The target is the anti-sigma factor antagonist from Streptomycetaceae.

Target sequence: MHIRGDHAELVVGGRLDVRSAADARTVLHAAVDSGDGDLVLDLAELDSWDATGLGVIMGAHRRAGRCGRRLVLREVPPQMQRLLVATRLHRILAIETPAPGGSRAAGSRSGQSGILAKP

Starting binder sequence: NPLSEEGLGPKELKALIKKNTKIFKKFFQKTVDQKLADKKNKKRYARNIKGEMDQMIAFFEDMGSPFSKALAQVLKDGKKKL

All structures here are computational predictions, and every outcome is computed from the modelled interface rather than measured.

## Mutant 1: F24→N

F24→N, in the binder's first helix, is predicted to destabilize the complex severely. The phenylalanine rests against target T87, whereas the asparagine mutant cannot be placed on the target with any confidence. A small polar amide is probably a poor replacement for the ring's broad nonpolar surface. The starting design remains the incumbent.

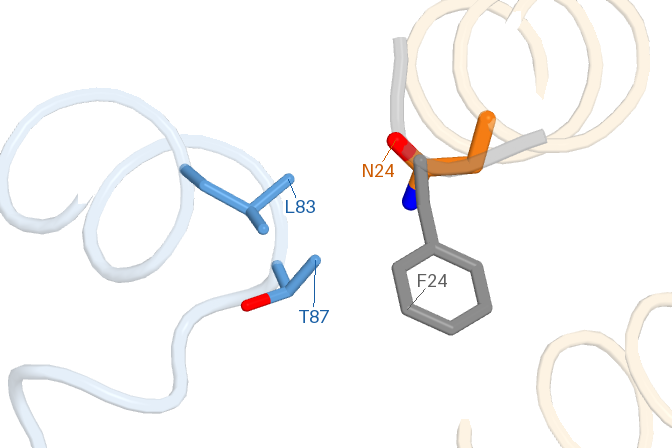
Binder F24→N, overlaid on the earlier design's pose, with the old side chain in gray, the new one in orange, and target L83 and T87 in blue. Only one of the repeated predictions is pictured each time, with dashes for its possible hydrogen bonds; only those that persist from model to model count as bonds in the text.

## Mutant 2: F28→V

One turn further along helix 1, F28→V is predicted to stabilize the complex. Valine gives up the ring's contact with target A51 and finds no lasting partner. Elsewhere, binder M56 gains target L54 and binder F67 gains target T87, while binder K35 loses its salt bridge to target D17 and binder E52 leaves target A21. Less bulk may let neighboring nonpolar side chains settle closer. This mutant becomes the incumbent.

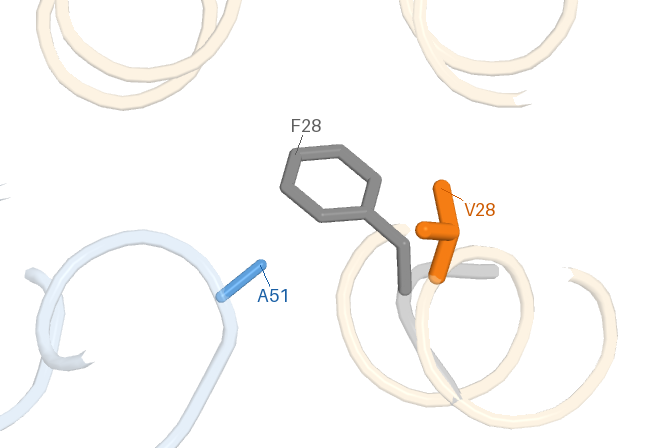
Binder F28→V beside target A51.

## Mutant 3: I23→W

The prediction for I23→W, in helix 1, is a less stable complex. Tryptophan keeps isoleucine's contact with target A86 and extends to target L83, which binder F24 now also meets. However, the salt bridge between binder E5 and target R88 disappears. Fitting the large indole may cost more than the added packing returns, and I23 stays.

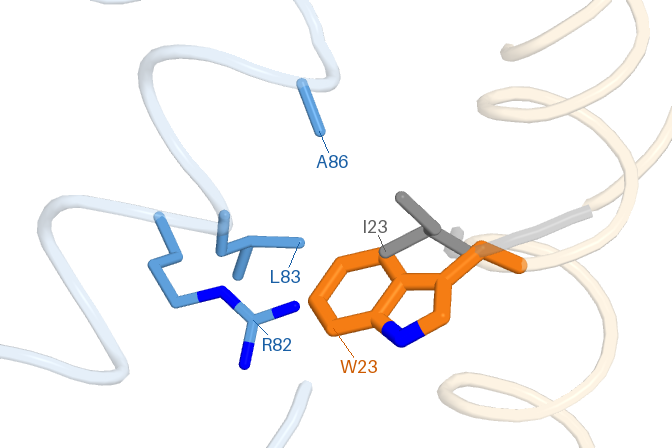
Binder I23→W with target R82, L83 and A86.

## Mutant 4: F24→T

F24→T is predicted to be strongly destabilizing. With threonine replacing the helix 1 ring that lies against target T87, no reliable binding arrangement emerges. Asparagine and threonine differ in shape but are both small and polar, which suggests that this position needs nonpolar bulk. F24 is retained.

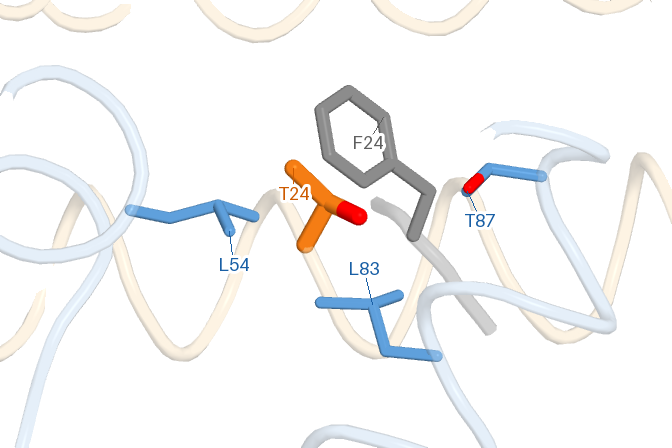
Binder F24→T with target L54, L83 and T87.

## Mutant 5: E52→W and M63→L

Together, the helix 2 substitutions E52→W and M63→L are predicted to destabilize the complex. Tryptophan forfeits glutamate's salt bridge to target R25, although it still meets target T52, adds target A51 and G55, and hydrogen-bonds to the A51 backbone. Binder T31 loses its own bond to that backbone, and binder F27 and M56 lose target D50 and L54, respectively. Leucine preserves methionine's contact with target I92. The contacts point toward position 52, but neither substitution is tested alone, and neither is kept.

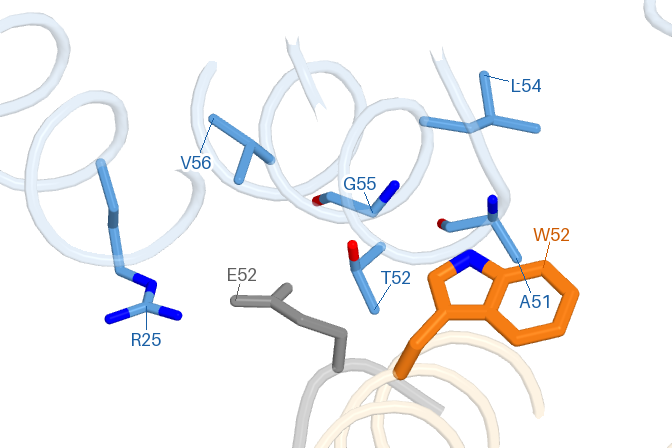
Binder E52→W among target R25, A51, T52, L54, G55 and V56.

## Mutant 6: F27→Y

Adding a hydroxyl through F27→Y lowers the predicted stability of the complex. From helix 1, phenylalanine spans target W49, D50, A51 and L83, while tyrosine holds only W49 and L83. The hydroxyl needs both room and a polar partner, and it may push the ring away from the rest of this patch. The incumbent keeps F27.

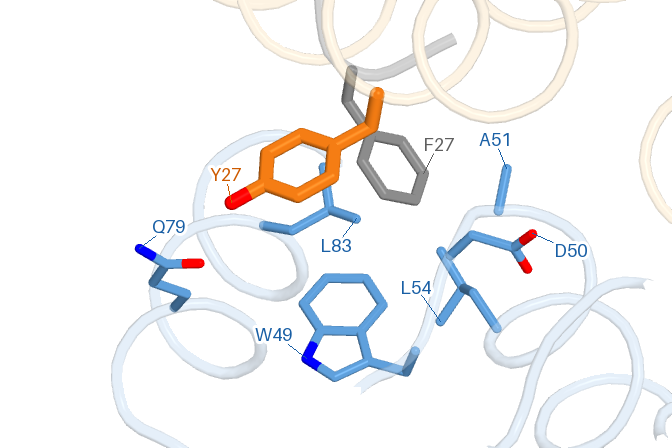
Binder F27→Y among target W49, D50, A51, L54, Q79 and L83.

## Mutant 7: T31→Y

A large destabilization is predicted for T31→Y in helix 1. Both side chains touch target D50 and A51, but threonine's hydrogen bond to the A51 backbone gives way to one from tyrosine to target T52. Binder M56 also loses target L54, and binder F59 loses target I92. Tyrosine carries its hydroxyl much farther from the helix and may wedge the surfaces apart. T31 stays.

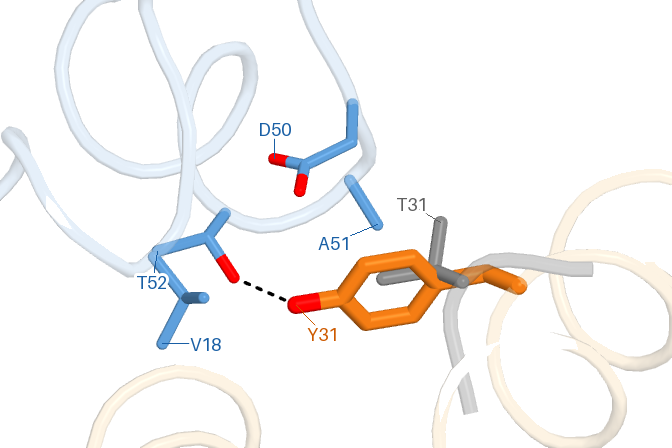
Binder T31→Y with target V18, D50, A51 and T52.

## Mutant 8: E52→Y and M56→H

Combining E52→Y with M56→H in helix 2 is predicted to destabilize the complex greatly. In the incumbent, E52 pairs with target R25 and touches target T52, while binder M56 lies across target L54, G55 and M58. The mutant's placement is too uncertain for contacts to be read. Two rigid rings may fit poorly where flexible chains supply charge and nonpolar packing, though their separate effects are unknown. Both are dropped.

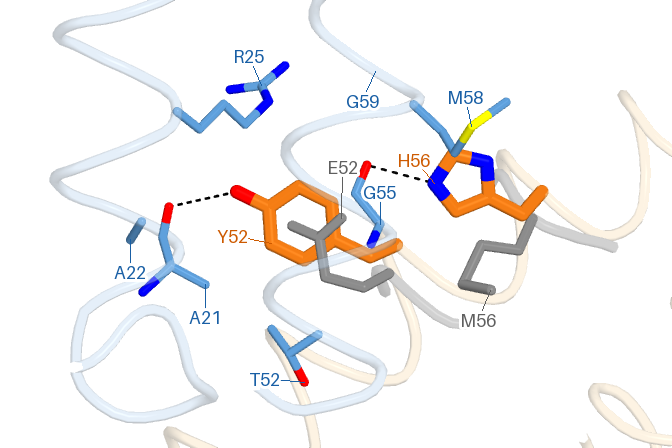
Binder E52→Y and M56→H near target A21, A22, R25, T52, G55, M58 and G59.

## Mutant 9: L3→Q and T31→M

With L3→Q in the N-terminal loop and T31→M in helix 1, predicted stability falls sharply. Leucine only grazes target R88, and glutamine has no regular partner. Methionine still touches target A51 but loses both target D50 and the backbone hydrogen bond, and binder M56 parts from target L54. The resemblance to T31→Y suggests that losing threonine is the main cost, although the pairing leaves this unproven. The incumbent stands.

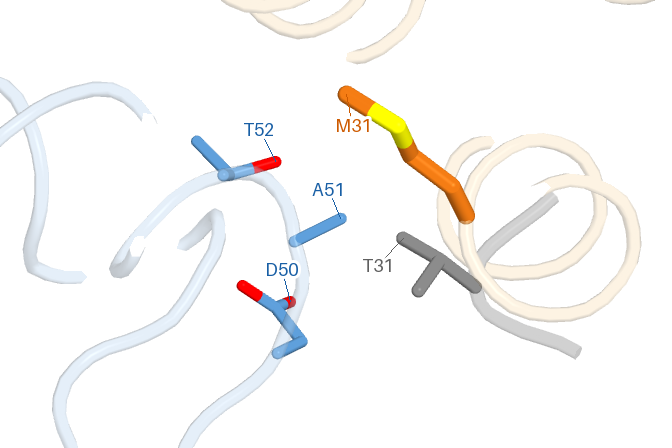
Binder T31→M with target D50, A51 and T52.

## Mutant 10: G51→I

G51→I, in helix 2, is predicted to stabilize the complex. Glycine makes no sustained contact, and isoleucine just brushes target R25. So light a touch hardly explains the result, but replacing a flexible glycine may also steady the helix next to binder E52. The substitution joins F28→V in the incumbent.

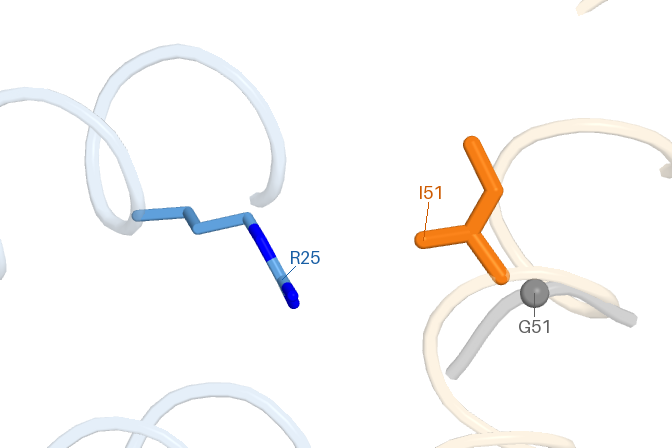
Binder G51→I beside target R25.

## Mutant 11: M56→Q

The complex is predicted to be far less stable with M56→Q in helix 2. Glutamine keeps target G55 and M58 and hydrogen-bonds to the backbone of target A51, but loses methionine's contact with target L54. Binder E6 gains a salt bridge to target R91, and binder F59 meets target R62. These additions apparently cannot offset putting a polar amide against a largely nonpolar patch, even though the two side chains are similar in length. M56 is retained.

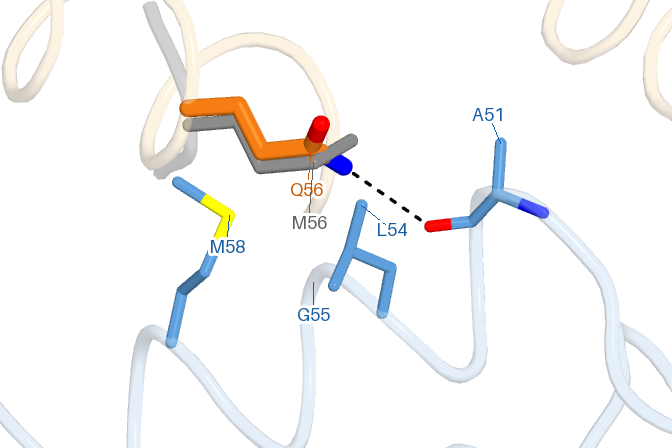
Binder M56→Q with target A51, L54, G55 and M58.

## Mutant 12: F59→I

F59→I, also in helix 2, raises the predicted stability of the complex. Isoleucine keeps the ring's contacts with target M58 and I92 and trades target H61 for R62. Around it, binder Q55 gains a hydrogen bond to target R62, binder F60 exchanges target M58 for T87, and binder M63 reaches target R88, while binder T31 loses target D50. The more compact side chain may let this helix seat more comfortably. I59 is carried forward.

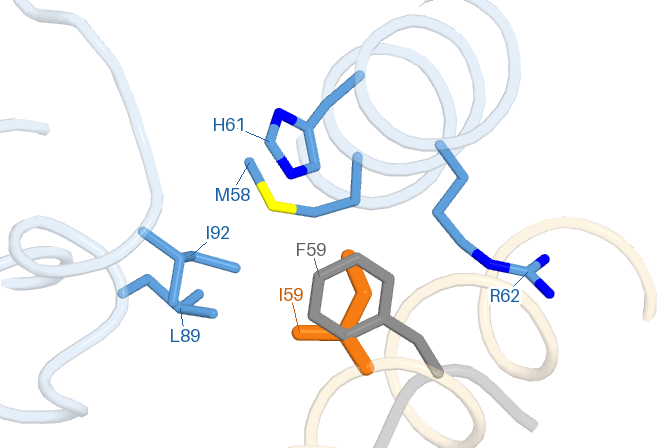
Binder F59→I among target M58, H61, R62, L89 and I92.

## Mutant 13: I59→T

I59→T leaves predicted stability essentially unchanged. Threonine holds target M58 but lets go of target R62 and I92. Binder Q55 loses its hydrogen bond to target R62, which instead forms a salt bridge with binder D62. That charge pair may compensate for the reduced packing. With no clear gain, the incumbent keeps I59.

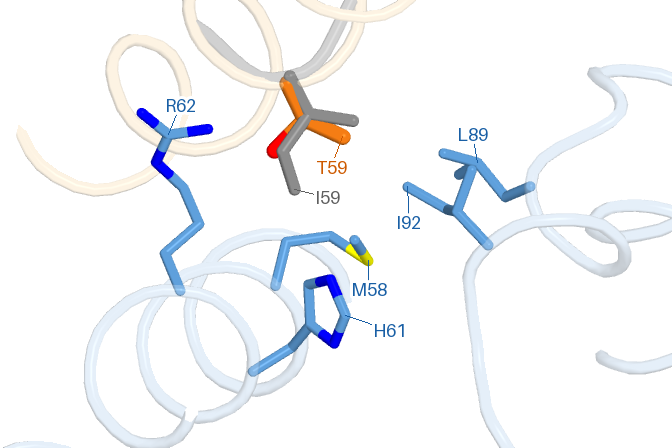
Binder I59→T among target M58, H61, R62, L89 and I92.

## Mutant 14: I49→M

I49→M, in helix 2, is predicted neither to stabilize nor to destabilize the complex appreciably. Methionine retains isoleucine's contact with target V18 and adds target T52. Binder P2 and L3 also settle against target R88, with P2 making a backbone hydrogen bond. Either nonpolar side chain seems adequate, and contacts from a presumably mobile chain end may be worth little. I49 stays.

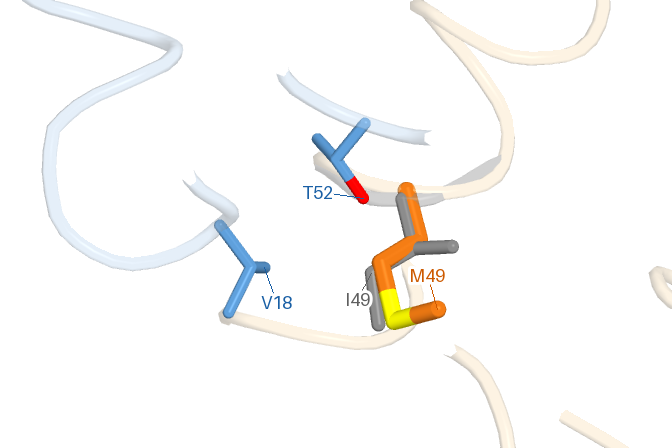
Binder I49→M with target V18 and T52.

## Mutant 15: G7→Y

The loop substitution G7→Y is predicted to be about neutral for the complex. Neither glycine nor tyrosine engages the target consistently, so the added ring appears to have nothing to act on. It is not adopted.

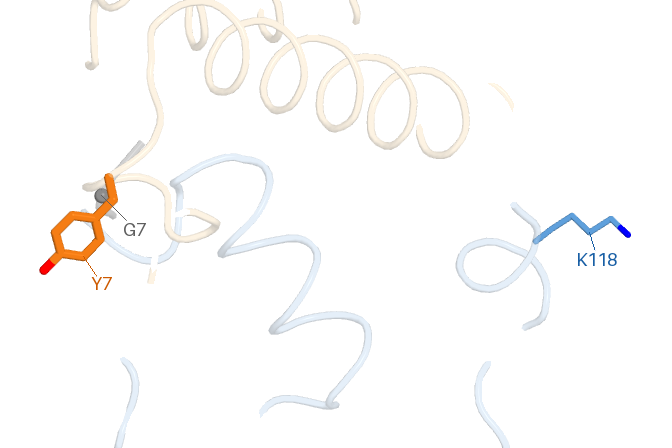
Binder G7→Y with target K118.

## Mutant 16: I17→E and K35→V

I17→E and K35→V, toward opposite ends of helix 1, are jointly predicted to stabilize the complex. Neither position has a persistent target contact in the incumbent. Glutamate now lies along target R88 and forms a salt bridge with it, while valine meets target V18. Binder I49 shifts from target V18 to T52, and binder M56 and M63 lose target A51 and I92, respectively. Each new side chain suits its partner, acid to base and nonpolar to nonpolar, so either or both could be responsible. Both enter the incumbent.

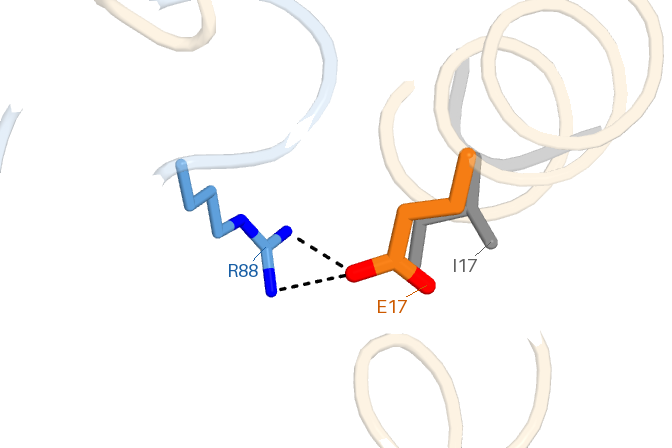
Binder I17→E beside target R88.

## Mutant 17: S4→D and Q55→G

Predicted stability holds roughly level with S4→D in the loop and Q55→G in helix 2. Aspartate loses serine's contact with target P119. Glycine gives up glutamine's contact with target G59 and its hydrogen bond to target R62, which it now only skims. Binder F60 and M63 regain target M58 and I92, respectively, while binder E5 loses its salt bridge to target R88. These changes may cancel, and neither substitution is kept.

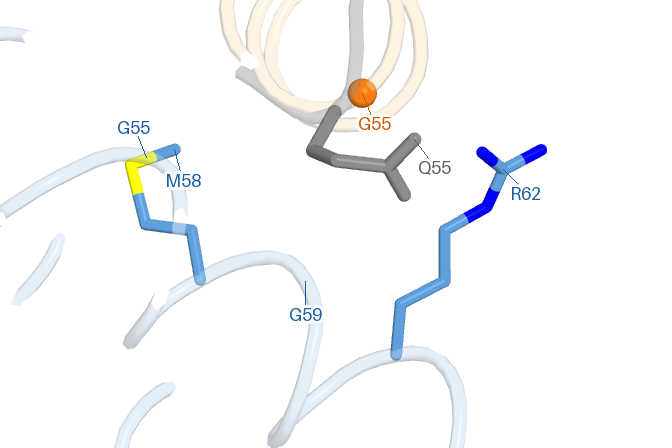
Binder Q55→G with target G55, M58, G59 and R62.

## Mutant 18: E6→K

Reversing a loop charge with E6→K makes no clear difference to the predicted stability of the complex. Glutamate has only marginal contact with target K118, and lysine has no consistent partner, suggesting that charge matters little here. The incumbent is unchanged.

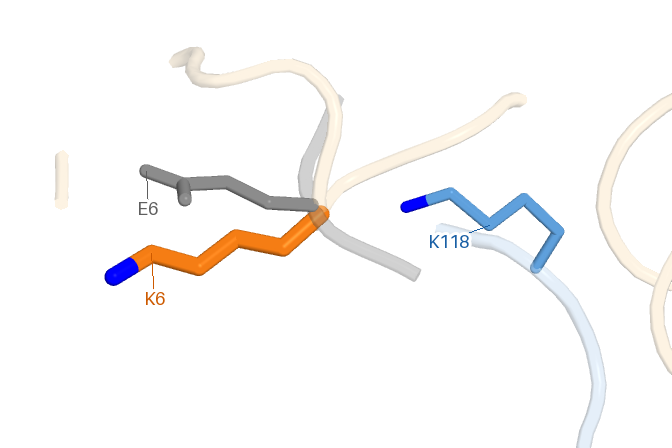
Binder E6→K with target K118.

## The resulting design and the target's preferences

The best design overall carries I17→E, F28→V, K35→V, G51→I and F59→I. Its interface is modelled with confidence, and its complex is predicted to be far more stable than that of the starting binder.

Final binder sequence: NPLSEEGLGPKELKALEKKNTKIFKKFVQKTVDQVLADKKNKKRYARNIKIEMDQMIAIFEDMGSPFSKALAQVLKDGKKKL

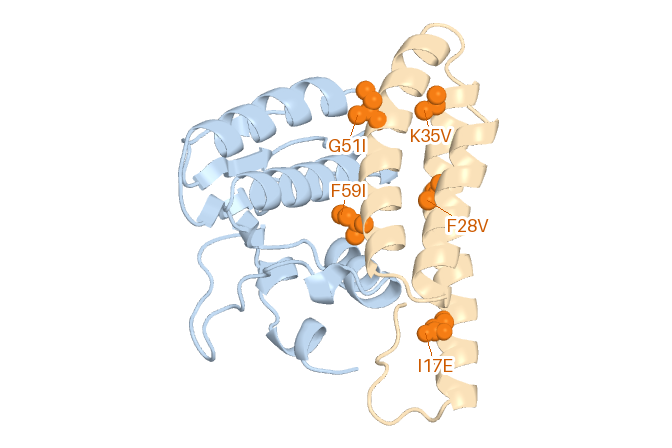
The whole final complex, with the target in pale blue, the binder in pale orange, and side chains that differ from the start as orange spheres.

The predictions favor a nonpolar core built on binder F24, F27 and M56. Position 24 appears to need a large hydrophobic group against target T87. Position 27 prefers phenylalanine to tyrosine against target W49, D50, A51, L54 and L83, and position 56 prefers methionine to glutamine across target L54, G55 and M58. Beside them, binder T31 supplies a short side chain and a hydrogen bond to the backbone of target A51. Every mutant seen to lose that bond is predicted to be destabilizing. Binder F60, F67 and L71 also gather around target T87, though none is varied.

Around this core, the favored design sets acids against arginines: binder E52 with target R25, binder E17 with target R88, and binder E5 with target R88 and R91. Their individual contributions are not isolated, nor is that of binder V35 against target V18. The predictions prefer compact side chains to phenylalanine at binder positions 28 and 59, and isoleucine to glycine at 51. Binder position 49 accepts isoleucine or methionine, and loop positions 6 and 7 are indifferent to the substitutions tried.

The predictions argue against small polar residues at binder position 24, an amide at 56, long or bulky side chains at 31, tryptophan at 23 and, less certainly, aromatic rings at 52. Several mutants gain contacts or hydrogen bonds and still lose predicted stability, so each new interaction should be weighed against those it displaces.